# A nanobody against the ribonuclease P protein component of Campylobacterota

Target: MSGIKGDQIDEVYRKGRKFRSPYFTLFYLPHREGLHVSPVVSKKIAKKAVVRNLIKRRLRHLGRLYFSDGKIVVVAKRDLSGVEFQKLEEEFKKIVTKID

Starting nanobody, numbered sequentially along its chain: QVQLQESGGGLVQAGGSLRLSCVASGRTSGLKVMVWFRQAPGKERKFVAAISDKVTEYAESVKGRFTISRDNAKNTVHLQMNSLKPEDTAVYYCHSWDPKVKKDYWGKGTQVTVSS

This is the structural model for those sequences.
């Protein structure tokens, strides 16, 4: 199988464990070799690309902060640009607690 | 346990610069990411910058003016703050989270005051 990013996301959707929060849905697939964080933000969540990229950057950053390894897809449920960083941080910490 | 201690705060004129340091001590091997937050009087604590082994991230309000860096040999993280504005006035906190032991670590904070 080729190593394209879309294939990795589909694998995580199919095989990963699902966690819901008020702000996003996170799919986690164990992967000891490293950490791969794939944020997903649709145009229905935010119309402007600059806003979607801001949200993606925040979610990627949070994933890299709070997970030590794994393949992770983070799907935004709403426009997160106005949500305080610490509120998103708390949800990531809750998920990490459930994995171990 | 882990202890975080900030230093380098002070009073500076607008347009000036300060360099903050955060020294981590204790069992630091599980601390992959170090984060700076700041809290202005009467406001919620807000993200400023973060650093890990391969990623730096900045709040939009400080991008281009602040630079985060890390000295792993000394277990120290620095925040170089240039072109300071009165809006940057806050207590700056160093923070880390260890995903293995699931504990928050916070420094006591260092005051930065930027006068106009």
């Amino acid at each position: 199988m080729s190593g394209i990013k879309g294939d990795q996301i589909d694998e995580v959707y199919r095989k990963g464990r699902k966690f819901r929060s008020p702000y996003f849905t996170l799919f986690y697939l164990p992967h000891r070799e490293g950490l791969h964080v794939s944020p997903v933000v649709s145009k229905k969540i935010a119309k402007k690309a600059v806003v979607r990229n801001l949200i993606k950057r925040r979610l990627r950053h949070l994933g890299r902060l709070y997970f030590s390894d794994g393949k992770i897809v983070v799907v935004a449920k709403r426009d997160l640009s106005g949500v305080e960083f610490q509120k998103l941080e708390e949800e990531f910490k809750k998920i990490v607690t459930k994995i171990d | 346990q882990v202890q975080l201690q900030e230093s380098g705060g002070g009073l500076v004129q607008a347009g000036g610069s300060l360099r903050l340091s955060c020294v981590a001590s204790g069992r630091t091997s599980g601390l992959k990411v170090m984060v700076w937050f700041r809290q202005a009087p009467g406001k919620e604590r807000k993200f400023v910058a973060a650093i890990s082994d391969k990623v730096t991230e900045y709040a939009e309000s400080v991008k281009g003016r602040f630079t985060i860096s890390r000295d792993n040999a000394k277990n120290t993280v620095h925040l170089q703050m240039n072109s300071l504005k009165p809006e940057d006035t806050a207590v700056y906190y160093c923070h880390s989270w260890d995903p293995k032991v699931k504990k928050d670590y916070w420094g006591k904070g260092t005051q930065v005051t930027v006068s106009s």

All structures and effects described here were computed, not measured, with each design judged at its predicted interface.

## The three binding loops

The first step, K32→Y in CDR1 with P99→W in CDR3, left a weaker predicted binder. K32 had hydrogen-bonded to the backbone of target S68, whereas the tyrosine found no lasting partner. W99 lay against S68, as the proline had. New packing against target L65 and Y66 appeared elsewhere but apparently did not compensate, and the starting design remained the baseline.

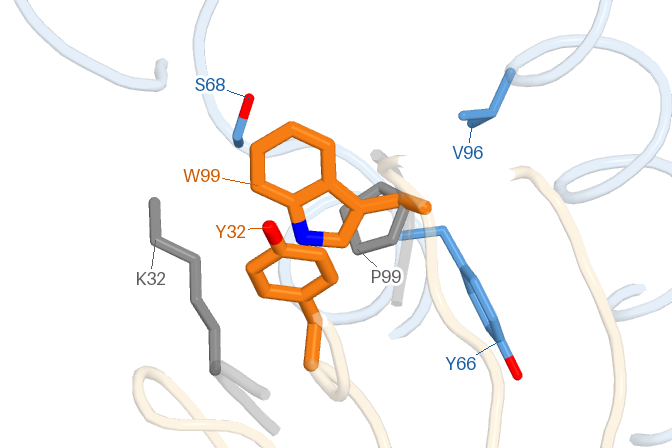
K32→Y and P99→W near target Y66, S68 and V96, with old side chains gray, new ones orange and target residues blue. Only one of the repeated predictions is pictured each time, with dashes for its possible hydrogen bonds; the text goes by what most predictions agree on, which may be fewer bonds.

If K32→S and, in CDR2, A50→L were made together, binding would probably be compromised, the next prediction indicated. The short serine lost the bond to target S68 and only grazed target R64. L50 reached target H61 and F85, and the backbone of binder F47 gained a hydrogen bond to target Q86. The pair was not kept.

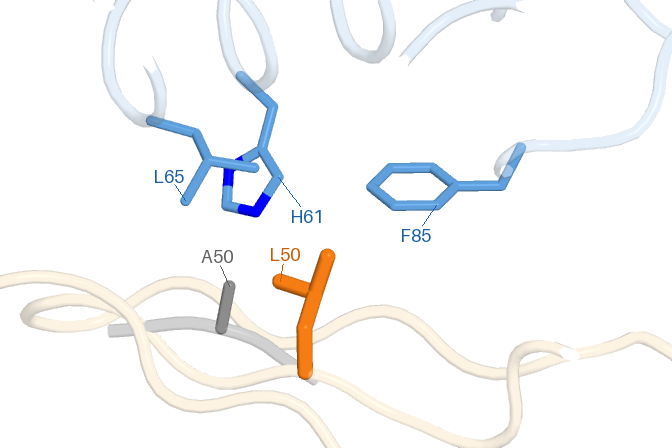
A50→L beside target H61, L65 and F85.

With V33→F in CDR1 and E57→D in CDR2, the binder was expected to bind worse. F33 rested on target L65, just as the valine had. Binder E57 had formed a salt bridge with target R57 and packed against target H61; the shorter aspartate paired with target R58 instead and gave up H61. Either replacement could have been responsible, and neither was retained.

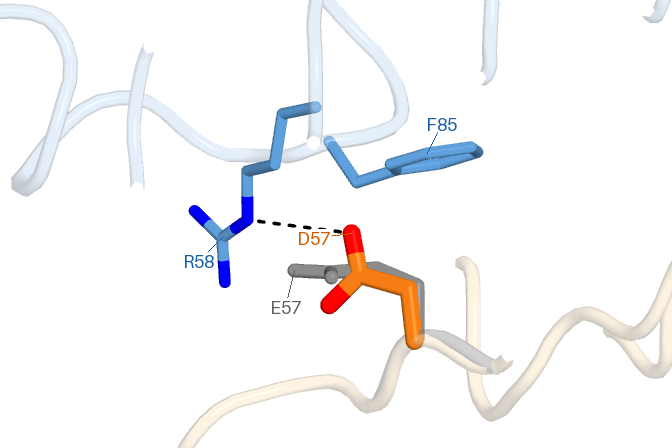
E57→D with target R58 and F85, the old binder laid onto the new pose.

## CDR3 and the target's Y66, K93 and V96

W97→E with K102→Y left a far weaker binder in the prediction. W97 had packed against target Y66 and K93, and K102 against target V96. The variant could not be placed reliably on the target, so its contacts could not be read. Exchanging a broad ring for a carboxylate was a possible cause, though this step could not separate the two replacements.

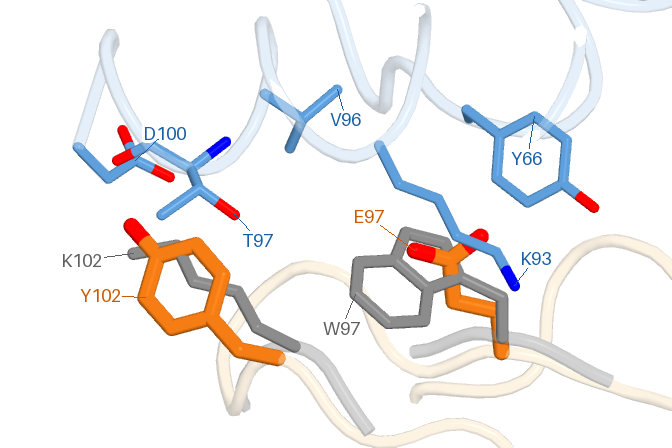
K102→Y and W97→E near target Y66, K93, V96, T97 and D100, the variant laid onto the earlier design's pose.

Were P99→S and D104→S made, predicted binding would probably suffer. P99 had sat against target S68, and D104 had formed a salt bridge with target K93. The serine variant had no dependable binding position. It lacked both a loop-stiffening proline and a charge partner for the lysine, and either loss might have mattered.

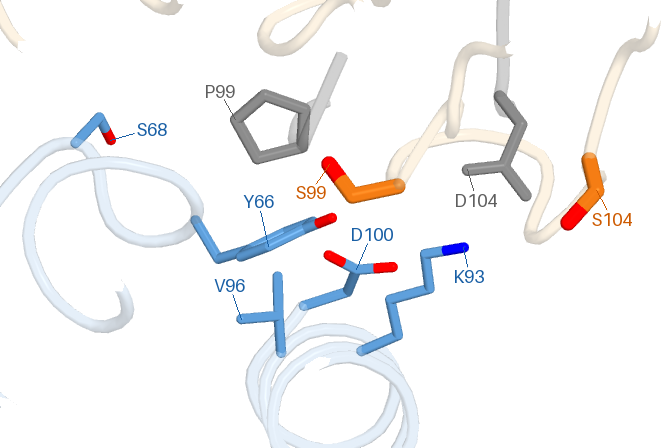
P99→S and D104→S near target Y66, S68, K93, V96 and D100.

With W97→E and K102→S in place, the modelled binder plausibly bound much worse. Again, no trustworthy complex emerged to replace the original packing on target Y66, K93 and V96. A small residue at binder position 102 had fared like a large one, which pointed toward the shared glutamate, although both variants had also lost the lysine.

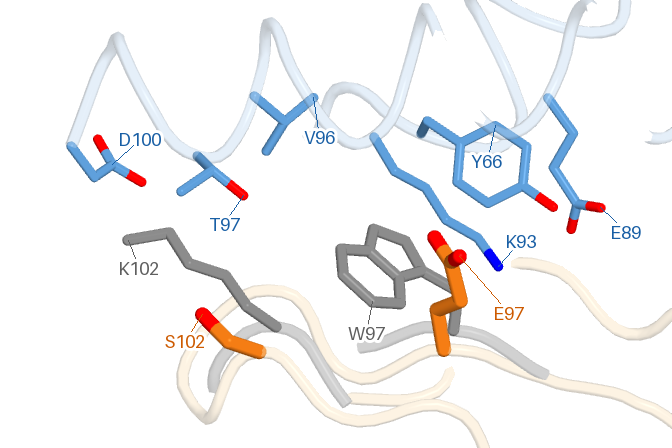
W97→E and K102→S near target Y66, E89, K93, V96, T97 and D100, the variant laid onto the earlier design's pose.

H95→M with W97→A made for a far weaker predicted binder. H95 had hydrogen-bonded to target E89, a role poorly suited to methionine, and alanine offered little of the surface that W97 had laid against target Y66 and K93. The variant's placement was uncertain, and the baseline stayed as it was.

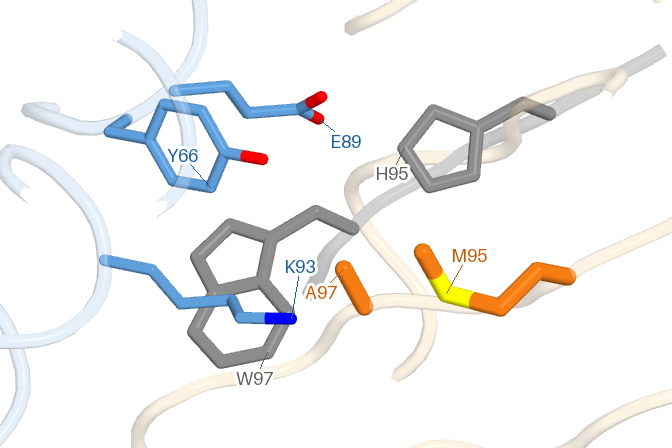
W97→A and H95→M near target Y66, E89 and K93.

## Binder positions 50 and 97

If A50→K were made alone, computed binding would probably be severely compromised. The alanine had only brushed target H61 and L65, and with lysine no convincing arrangement was found. A likely explanation was that a positive charge sat badly between the partners, close to the greasy L65 and the positive R64 of the target.

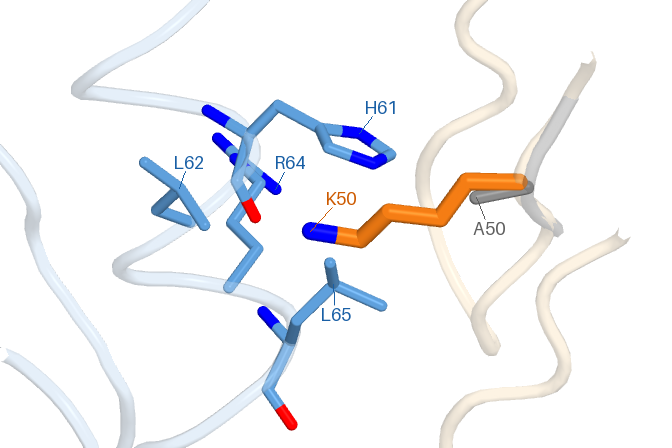
A50→K near target H61, L62, R64 and L65, the variant laid onto the earlier design's pose.

With only W97→E in place, the binder was predicted to bind far worse. The packing on target Y66 and K93 gave way to an unreliable complex, so this replacement alone was enough to account for both earlier results that included it. Glutamate might have seemed a good partner for K93, but the site apparently needed a ring against the tyrosine and the lysine's hydrocarbon stem.

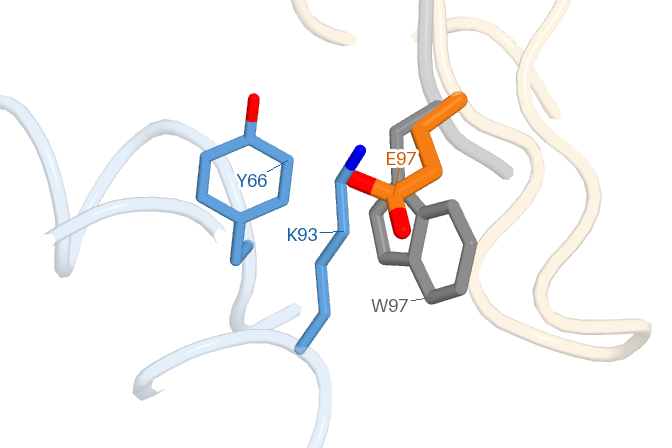
W97→E near target Y66 and K93, the variant laid onto the earlier design's pose.

A50→L by itself left a predicted binder about as good as the baseline, and was not adopted. Leucine turned alanine's glancing contacts into packing against target H61 and F85, without a clear benefit. The position evidently had room for a larger side chain, which supported charge as the trouble with lysine. The result also implicated K32→S in the second step's decline.

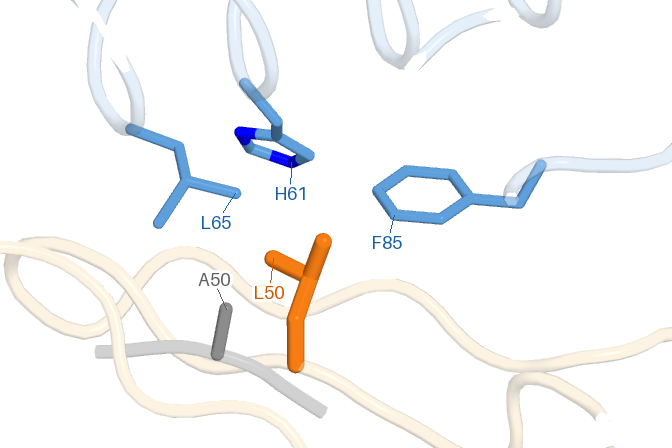
A50→L next to target H61, L65 and F85.

If S52→N in CDR2 and W97→F were made together, predicted binding would probably be improved. S52 had lacked a steady partner, but the asparagine's amide hydrogen-bonded to the backbone of target R64 and L65. F97 kept a ring against target K93 while losing Y66. The nanobody shifted, bringing its V33 onto target Y66 and its A50 onto target L65. Neither replacement could be credited separately, and both entered the new baseline.

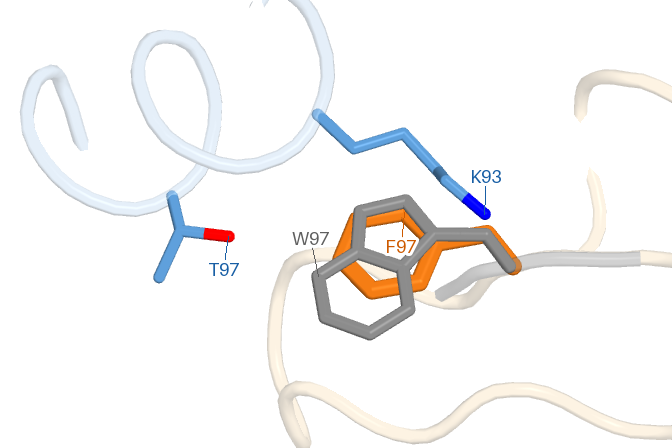
W97→F with target K93 and T97, the old binder laid onto the new pose.

## CDR2 and CDR3 along the target's helices

With K54→R added in CDR2, the binder plausibly bound better, according to the model. Neither lysine nor arginine touched the target consistently. The only new contact put binder K63 near the like-charged target R57, so the contacts did not explain the gain. R54 was carried into the baseline.

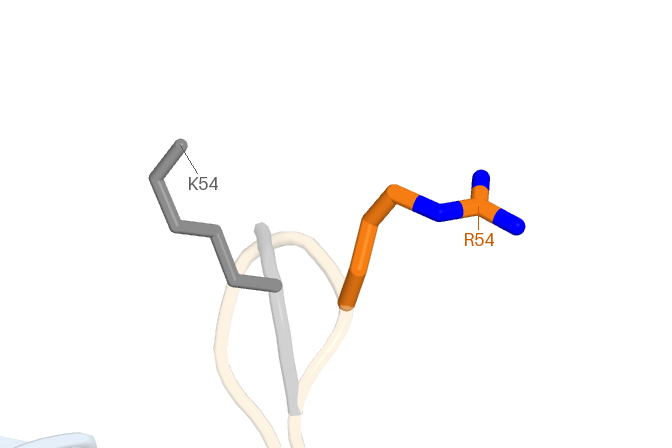
K54→R, with no target residue close enough to be drawn.

H95→V with F97→Y left a much weaker predicted binder. In the baseline, H95 had hydrogen-bonded to target K93, whereas valine made no persistent contact. Y97 packed against both target Y66 and K93, which made the lost histidine bond the more obvious suspect, though an effect of the tyrosine's hydroxyl could not be excluded. Both were dropped.

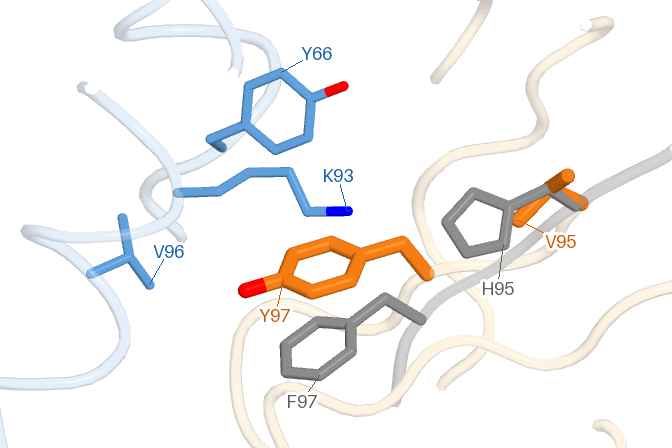
F97→Y and H95→V with target Y66, K93 and V96, the old binder laid onto the new pose.

Were V55→I made in CDR2, computed binding would probably be about the same. Isoleucine lay against target R64 and L65, as valine had, and binder P99 picked up a contact with target V96. The extra methyl group seemed to add little, so V55 stayed.

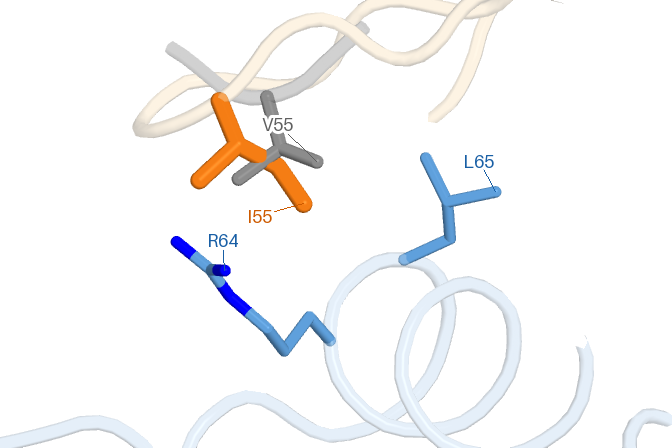
V55→I against target R64 and L65.

With N52→Y in place, the binder was expected to bind better. The asparagine's bonds to the backbone of target R64 and L65 were lost, but the tyrosine spread across target H61, L65 and F85. The nanobody moved again, and its framework F47 packed against target E84 and Q86 and bonded to Q86 through its backbone. Binder V33, A50 and V55 left target Y66, L65 and R64, respectively. Covering this largely nonpolar patch with a ring, together with the new seating, appeared to outweigh those losses. Y52 joined the baseline.

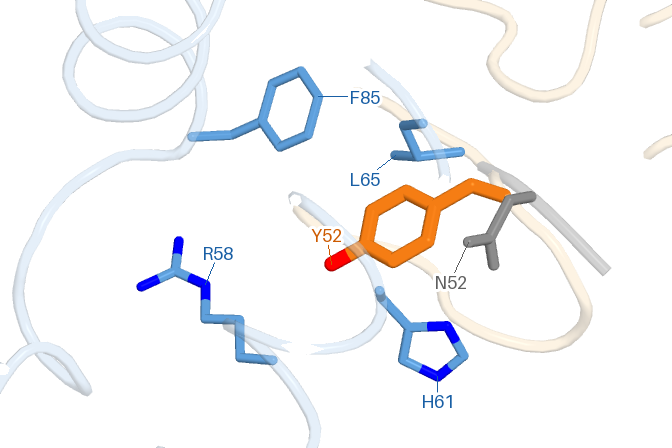
N52→Y with target R58, H61, L65 and F85, the old binder laid onto the new pose.

V55→I, tried on this baseline, left an equally good binder as far as the prediction could tell. Valine now rested on target H61, and isoleucine did the same. The position seemed indifferent between these two branched side chains in either setting, and valine was kept.

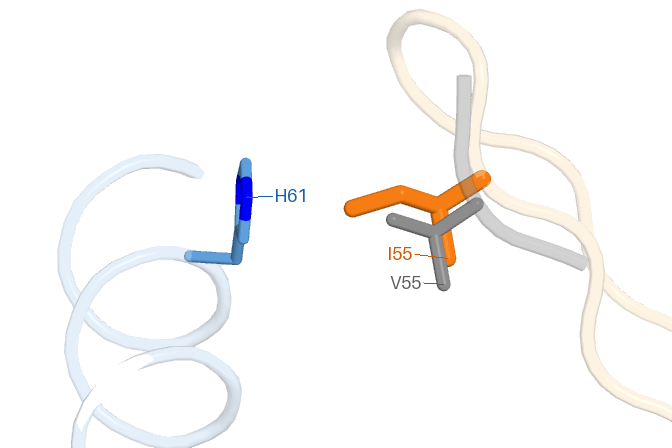
V55→I against target H61.

## The interface as a whole

The best design overall carried S52→Y, K54→R and W97→F. It was predicted to bind far better than the start, with a confidently modelled interface.

Its sequence: QVQLQESGGGLVQAGGSLRLSCVASGRTSGLKVMVWFRQAPGKERKFVAAIYDRVTEYAESVKGRFTISRDNAKNTVHLQMNSLKPEDTAVYYCHSFDPKVKKDYWGKGTQVTVSS

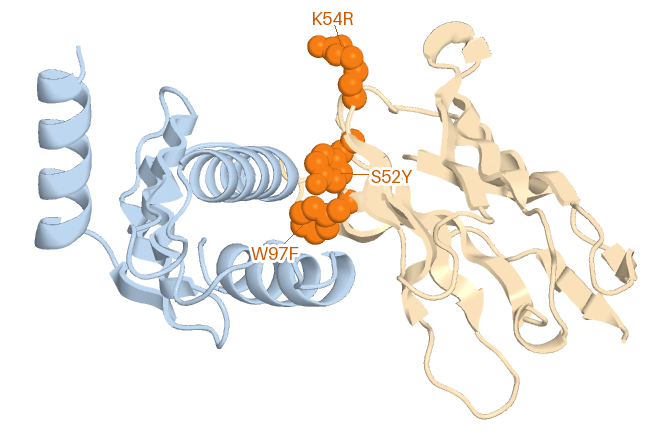
The final complex, with the target pale blue, the binder pale orange and side chains that differ from the start as orange spheres.

The predictions favored a ring on each of two target patches. Binder Y52 covered H61, L65 and F85, while binder F97 lay against Y66, K93 and V96. Around them, the nanobody's framework F37 and F47 met the target's E84–Q86 stretch, and its P99 lay along L65–S68.

The favored designs also kept polar partners for the target's charges. Binder H95 hydrogen-bonded to E89 and K93, binder D104 formed a salt bridge with K93, and binder E57 formed one with R58. Binder K102 bonded to the backbone of V96 and I99. Evidence for these residues, and for keeping binder K32 and P99, came only from paired replacements. R54 was favored for no visible reason.

The clearest things to avoid were glutamate at binder position 97 and lysine at position 50. Pairs that removed H95 also fared very poorly. Extra aliphatic bulk at 50 or 55 was tolerated but brought no predicted gain. Overall, the predictions favored well-placed rings on the target's nonpolar surfaces, with the surrounding hydrogen bonds and salt bridges preserved.